# Mutating a nanobody against a toluene tolerance protein

The target is the toluene tolerance protein of Candidatus Pelagibacteraceae: MIKKIALSFTLILFFSNISFAFEKNAENFILETTQNAKKIILNNAISDKDKREQLEKLALNAVDVAGLAKYTLGQERKNLSDKQISEFVSTFKVFFSKNLSNKLKDYSDQEVKVTGSKKISDNYVLVNSKIVSLKDKQEIAVNWRVFLVDGNLIIRDLVVEGLSLARTQREEFASIIANKKFEGLIQSLNEYITNN

The starting binder is a nanobody (VHH): EVQLQESGGGLVQAGGSLRLSCAASGSISGYDMMGWYRQAPGKQREVVAVILAQGRIRYVDSVKGRFTISRDNAKNTVYLQMNSLKPEDTAVYYCNVGRLTLFGGIEWGKGTLVTVSS

This is the structural model for those sequences.
């Protein structure tokens, strides 16, 4: 009887510790990822080309960039061939890296502070943070949708002012496709890549 | 990228009113977010009021019922009507607009000082 009660307490504590470890691991993942990105951005010993390559590598390891690319196609994805989707994913990755590179100065003035987290499901944690400008101390709340996929933590979205950045991006691409078709979207991304 | 210019700040007695304007150099109709933030001396910049896409409006609790954010897309201008002002409302007020996509950003104005005397 006493051994059954002790086992029940151990099981309860074990589950609580698992939940706490998952949430803490997601918090640490965001903190480490953002600190590593900032180290690259602030490294004055390497070229902007090298910064872009290192940031791209960091992003591909931490962010589901291919998944984001496919998500941002929305319902139009169903009308595209596998080859068109692959072309878009490849173009999107380059566009993503170029966009990060073009904003290096903005990122160098900012710091990410993790403020907590909430487990949403067994494979999903919402990590709370605020982005603080180092110069004027402005704060903007940014929440990270962090997923556990095949034993690895991965970022799938940001939420700012209650808006999903991935969903809003999908709406923007849907509007472009409606006006200029899929080929027009690809052309718009390639023009940005070429001019930046 | 639009440029933003605030106006309408100044010195006002407690209980008074001010209307802030934020004029954009171009169209604001394509932005997902338009807002007013404030920064008191020695404090971090904080949200005051935000207009989101489709017109949803949010206020920080301390200004609810006293402040009203609005926009005029034809004039590319965002407004903050501030009523029943208190000394703790003293701050530099900044407007912003944001395109909240994976690749967008936030553009900030230069700020306008509001001083509320006792």
């Amino acid at each position: 009887m006493i051994k059954k009660i002790a086992l029940s307490f151990t099981l309860i504590l074990f589950f609580s510790n698992i939940s706490f470890a998952f949430e803490k691991n997601a918090e640490n993942f965001i903190l480490e990822t953002t600190q590593n990105a900032k180290k690259i951005i602030l490294n004055n010993a390497i070229s902007d080309k090298d910064k872009r390559e290192q940031l791209e590598k960091l992003a591909l390891n931490a962010v589901d960039v291919a998944g984001l690319a496919k998500y941002t196609l929305g319902q139009e994805r169903k009308n595209l061939s596998d080859k068109q989707i692959s072309e878009f994913v490849s173009t999107f990755k380059v566009f993503f890296s170029k966009n990060l590179s073009n904003k290096l100065k903005d990122y160098s003035d900012q710091e990410v502070k993790v403020t907590g987290s909430k487990k949403i499901s067994d494979n999903y944690v919402l990590v709370n943070s605020k982005i603080v400008s180092l110069k004027d101390k402005q704060e903007i709340a940014v929440n990270w949708r962090v997923f556990l996929v095949d034993g690895n933590l991965i970022i799938r979205d940001l939420v700012v002012e209650g808006l999903s950045l991935a969903r809003t991006q999908r709406e923007e691409f849907a509007s472009i496709i409606a006006n200029k078709k899929f080929e027009g979207l690809i052309q718009s991304l390639n023009e940005y890549i070429t001019n930046n | 990228e639009v440029q933003l210019q605030e106006s309408g700040g100044g010195l006002v007695q407690a209980g008074g009113s001010l209307r802030l304007s934020c004029a954009a150099s171009g169209s604001i109709s394509g932005y997902d977010m338009m807002g007013w933030y404030r920064q008191a001396p020695g404090k971090q910049r904080e949200v005051v009021a935000v207009i989101l896409a489709q017109g949803r409006i949010r206020y920080v609790d301390s200004v609810k019922g006293r402040f009203t954010i609005s926009r005029d897309n034809a004039k590319n201008t965002v407004y903050l009507q501030m009523n029943s002002l208190k000394p703790e409302d003293t701050a530099v007020y900044y407007c912003n607009v944001g395109r909240l996509t994976l690749f967008g950003g936030i553009e900030w104005g230069k700020g306008t000082l509001v001083t509320v005397s006792s």

The site spans target helices and a neighboring region of strands and loops. The binder's CDR3 loop lies against the helices, meeting hydrophobic F92, F95 and F96 and polar K103 and Q169. CDR1 and CDR2 reach the target's E161, while the framework meets its D136, Q138 and E139.

Numbering is sequential along each chain and follows no antibody scheme. All structures and binding effects here come from computation, and only experiments could confirm them.

## Trial 1: A53->P

With A53->P in CDR2, predicted affinity is much higher than at the start. Alanine has no lasting contact, whereas proline rests against the target's E161 and L163. The binder shifts, bringing its D32 to target L163 and its Y37 to target D136 and Q138, at the cost of some other framework contacts. Proline's ring may both add contact surface and stiffen the loop. The mutation is kept.

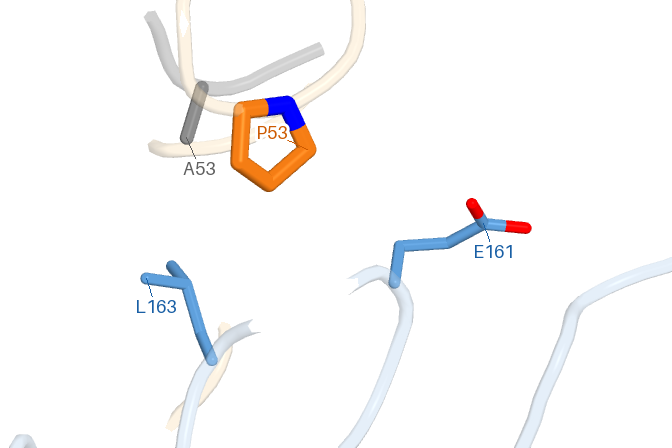
A53->P beside target E161 and L163, with the old binder laid onto the new pose (old side chain gray, new orange, target residues blue). In every panel, a dashed line is a polar contact in that particular model; the text counts only contacts that most of the models share.

## Trial 2: G104->L

G104->L in CDR3 is predicted to destabilize the complex greatly and is dropped. The glycine backbone hydrogen-bonds to target K103, while the leucine variant has no reliable modelled placement. The loop may need glycine's small size or flexibility.

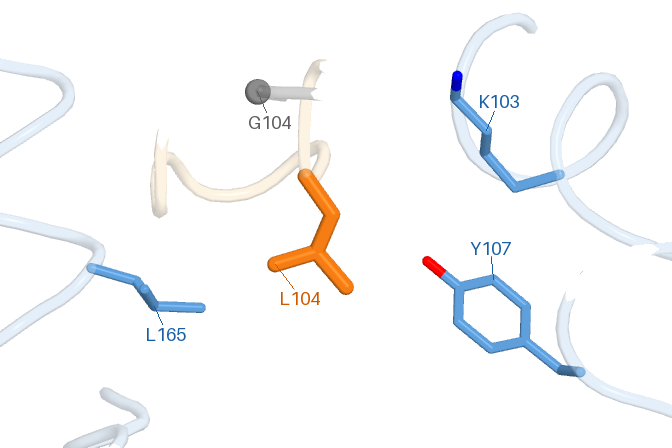
G104->L with target K103, Y107 and L165.

## Trial 3: L100->G

Predicted affinity is much lower with L100->G, so leucine stays. This CDR3 side chain lies against target V160 and L163, and its backbone bonds to T168. With glycine, the binding geometry becomes uncertain, plausibly because a hydrophobic anchor is gone.

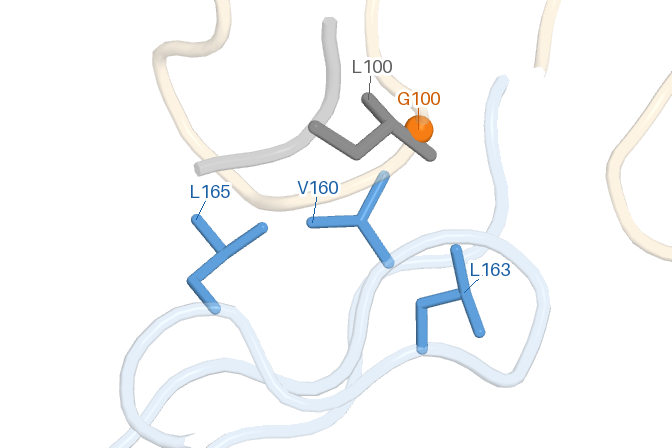
L100->G laid onto the earlier design's pose, near target V160, L163 and L165.

## Trial 4: V50->M + G104->L

Together, V50->M + G104->L are predicted to destabilize the complex strongly, and neither is kept. In CDR2, methionine settles against target Q138, which valine only grazes. L104 retains the backbone hydrogen bond to target K103, but the binder's F103 loses its own. Given trial 2, G104->L is the likelier cause.

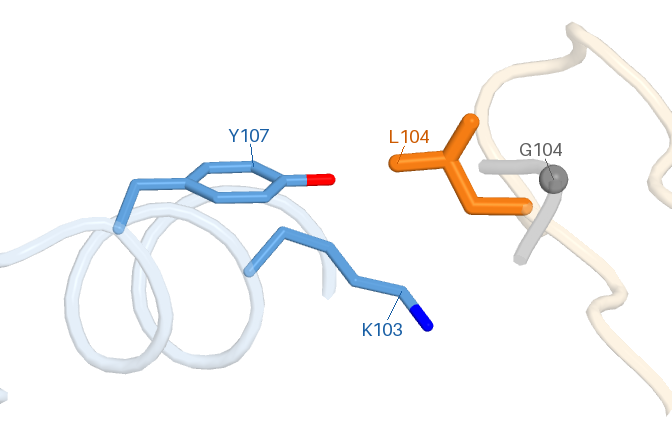
G104->L beside target K103 and Y107.

## Trial 5: Q54->R

Q54->R leaves predicted affinity essentially unchanged and is not adopted. The CDR2 glutamine has no regular partner, while arginine hydrogen-bonds to the backbone of target G162. That bond may only repay the cost of desolvating and ordering a long side chain.

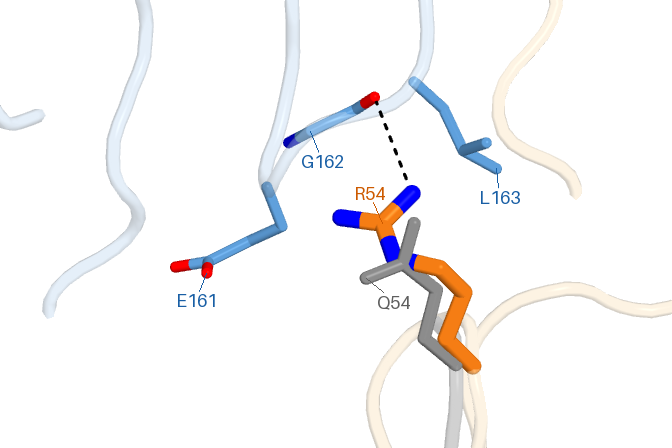
Q54->R with target E161, G162 and L163.

## Trial 6: V50->M + I106->S

Predicted affinity is higher with V50->M + I106->S, making this the best design so far. M50 again meets target Q138 more fully than valine, while CDR3 position 106 has no persistent contact before or after.

Elsewhere, binder R56 now leans on target E161, and binder L100 reaches L165 but loses its backbone bond to T168. The binder's T101 moves its hydrogen bond from Q169 to E172. Neither mutation has been tested alone, so the credit cannot be divided, and both carry forward.

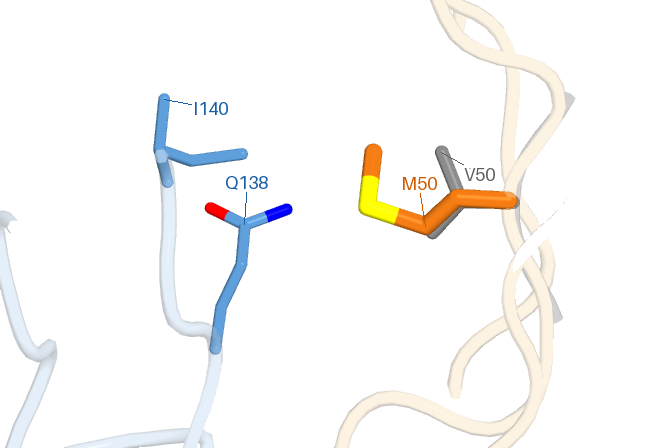
V50->M beside target Q138 and I140.

## Trial 7: L102->F + F103->M

The CDR3 pair L102->F + F103->M is predicted to destabilize the complex and is set aside. In the best design so far, L102 occupies the target patch of F92, F95 and F96, where F103 sits in the starting design. F103 now lies among target F95, E172, F173, I176, S188 and L189.

F102 adds contacts with target L68 and L165 but loses the backbone bond to K103, and M103 no longer reaches I176 or S188. A poorer fit at either position could be responsible, even though both remain hydrophobic.

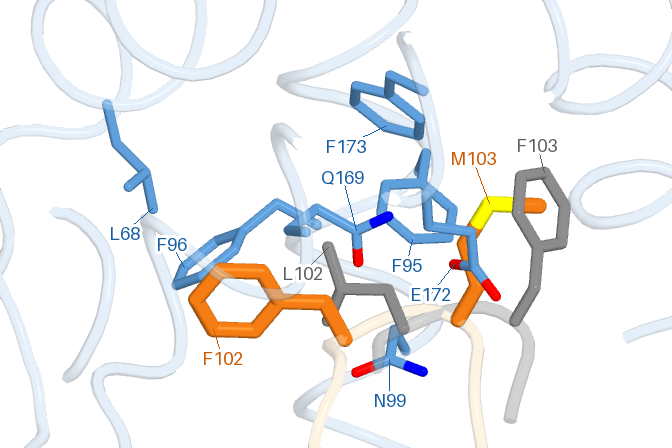
L102->F + F103->M among target L68, F95, F96, N99, Q169, E172 and F173.

## Trial 8: G104->L

G104->L, now alongside M50 and S106, again gives much lower predicted affinity. Glycine still bonds through its backbone to target K103, and the variant cannot be placed dependably. The intervening mutations apparently do not relax the need for glycine, which stays.

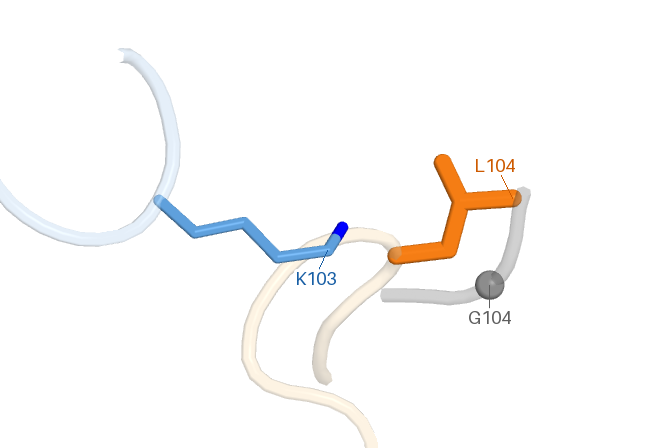
G104->L laid onto the earlier design's pose, beside target K103.

## Trial 9: M50->F

M50->F is predicted to destabilize the complex substantially and is discarded. Both side chains rest on target Q138, and binder T101 even gains contact with Q169, so the contacts do not explain the loss. A rigid ring may fit less easily than flexible methionine.

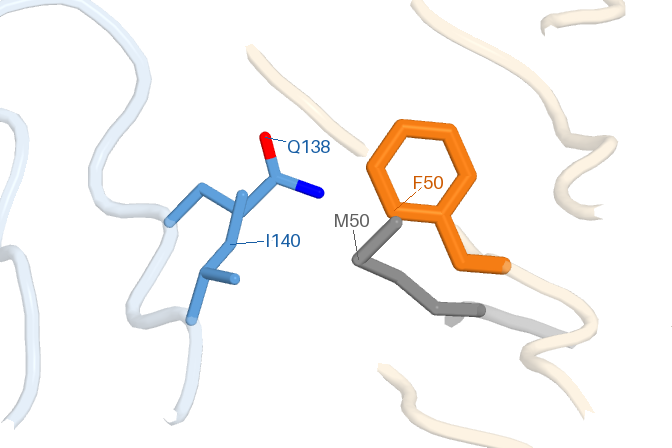
M50->F with target Q138 and I140.

## Trial 10: R56->K + L102->W

With R56->K + L102->W, predicted affinity is far lower, and both are dropped. In CDR2, lysine preserves the salt bridge to target E161 but lacks arginine's packing and hydrogen bond there. Tryptophan reaches target L68 and L165 while giving up F92, F95 and the backbone bond to K103.

The binder's F103 also loses its contact with I176 and its bond to E172. The bulky indole may displace the loop, though either mutation could contribute.

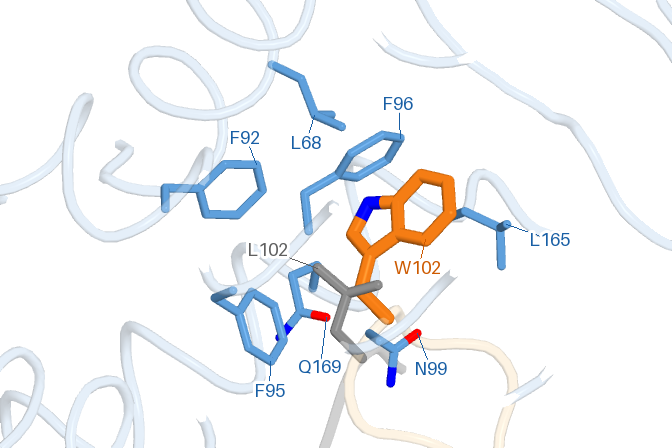
L102->W among target L68, F92, F95, F96, N99, L165 and Q169.

## Trial 11: T101->V

T101->V in CDR3 is predicted to destabilize the complex markedly, so threonine remains. Valine is similar in size and still touches target T168, but it has no hydroxyl to bond with E172. Binder M50, L100 and L102 also lose contacts, suggesting that this bond helps align the wider interface.

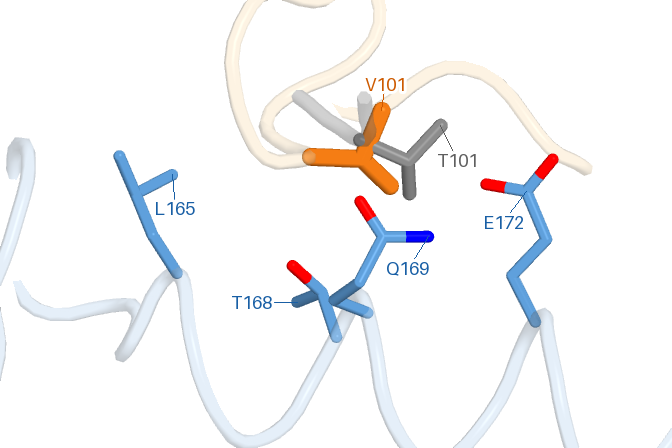
T101->V beside target L165, T168, Q169 and E172.

## Trial 12: P53->W + F103->Y

Predicted affinity is much lower for P53->W + F103->Y, and the pair is rejected. Beforehand, P53 rests on target E161 and L163, and F103 fills the largely hydrophobic pocket around F173. Afterward, no clear binding arrangement emerges. Losing proline's constraint or burying tyrosine's hydroxyl could each be costly.

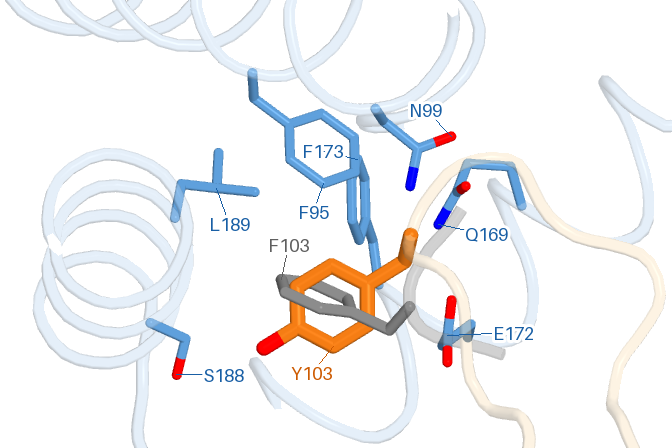
F103->Y among target F95, N99, Q169, E172, F173, S188 and L189.

## Trial 13: L102->T

L102->T is predicted to destabilize the complex severely and is not kept. Leucine nestles against target F92, F95 and F96, whereas the threonine variant's position is unresolved. A shorter, polar side chain probably covers this aromatic patch poorly.

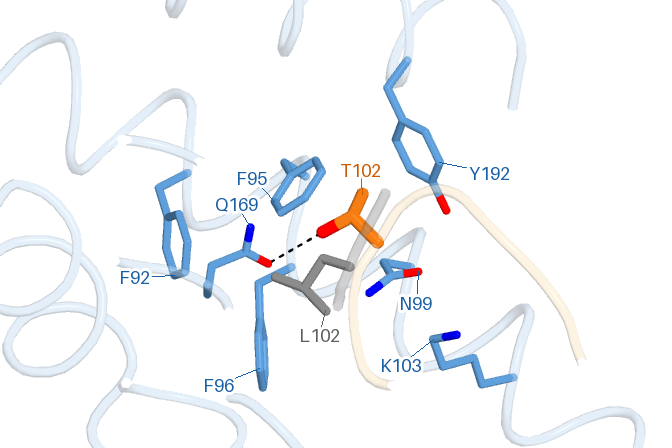
L102->T with target F92, F95, F96, N99, K103, Q169 and Y192.

## Trial 14: R99->D

Reversing a CDR3 charge with R99->D makes predicted affinity far lower, so arginine is retained. R99 forms a salt bridge with target E172, and the variant yields no trustworthy model of the complex. Aspartate likely turns that attraction into repulsion.

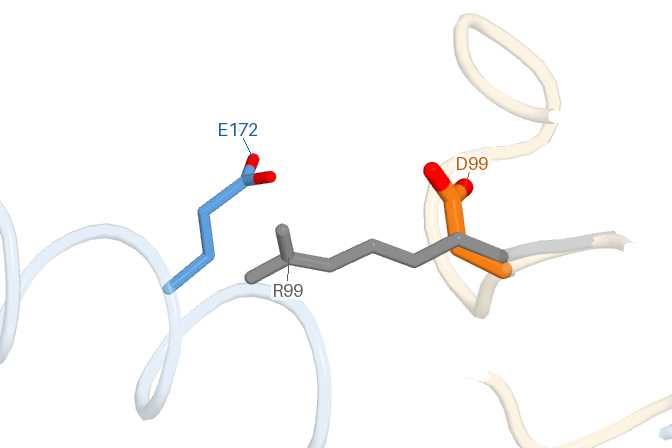
R99->D laid onto the earlier design's pose, beside target E172.

## Trial 15: G98->K

G98->K in CDR3 is predicted to stabilize the complex and joins the best design so far. Glycine makes no sustained contact, and lysine only brushes target Q138. Binder Y37 gains packing against Q138, while binder L100 loses target L163. These small changes do not clearly explain the gain, which may arise indirectly through loop shape.

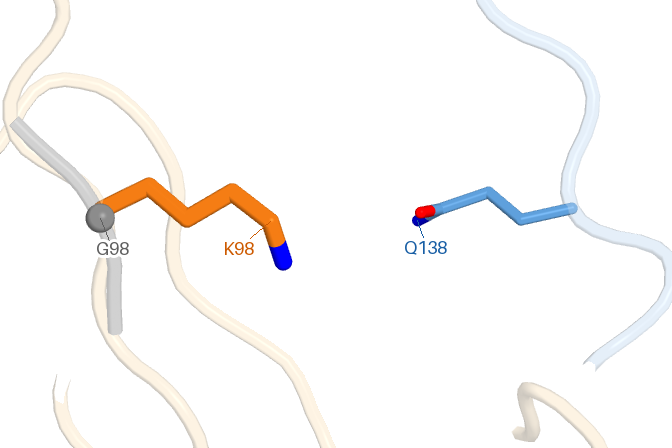
G98->K near target Q138.

## Trial 16: L100->G

With K98 in place, L100->G again gives much lower predicted affinity and is dropped. Leucine now lies against target V160 and L165, and without it the binder has no well-defined placement. As in trial 3, the loop appears to need this hydrophobic support.

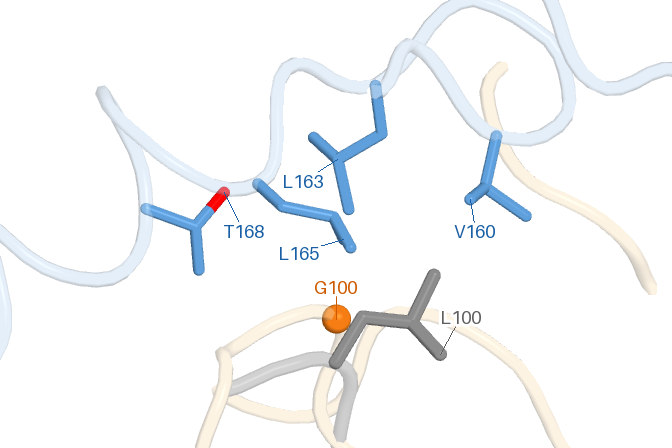
L100->G with target V160, L163, L165 and T168.

## The resulting design

The best design overall carries V50->M + A53->P + G98->K + I106->S, and its predicted affinity is much higher than the starting design's.

Its sequence is: EVQLQESGGGLVQAGGSLRLSCAASGSISGYDMMGWYRQAPGKQREVVAMILPQGRIRYVDSVKGRFTISRDNAKNTVYLQMNSLKPEDTAVYYCNVKRLTLFGGSEWGKGTLVTVSS

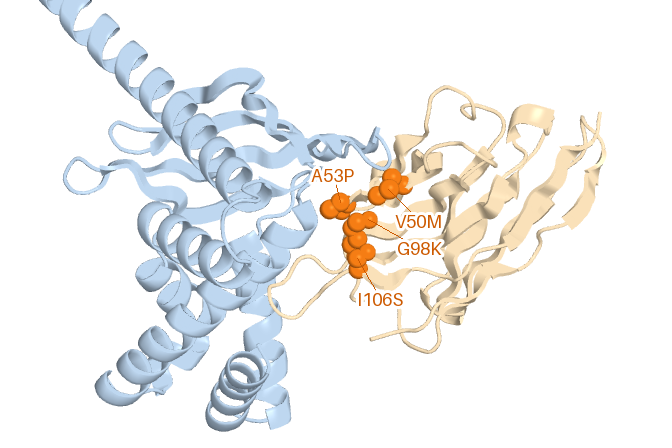
The whole complex, with the target pale blue, the binder pale orange and the side chains that differ from the start as orange spheres.

## What this target wants from a binder

The predictions favor a CDR3 with closely fitted hydrophobic side chains: L100 against target V160 and L165, L102 against F92, F95 and F96, and F103 beside F173, I176 and L189. They also favor a positive charge at binder position 99 and a hydroxyl at 101, both facing target E172, and glycine at 104 beside target K103.

In CDR2, proline at 53 gives the largest predicted gain, meeting target E161 and L163, while binder R56 and R58 pair with E161's charge. Framework Y37 and R45 engage target Q138 and D136. Binder K98 and the pair M50 and S106 are favored too, for less certain reasons.

The predictions argue against removing the side chain at binder position 100, making 102 small and polar, or placing aspartate at 99, valine at 101, leucine at 104 or phenylalanine at 50. Aromatic rings at 102 and replacements for F103 also fare poorly, though they are tested only in paired mutations.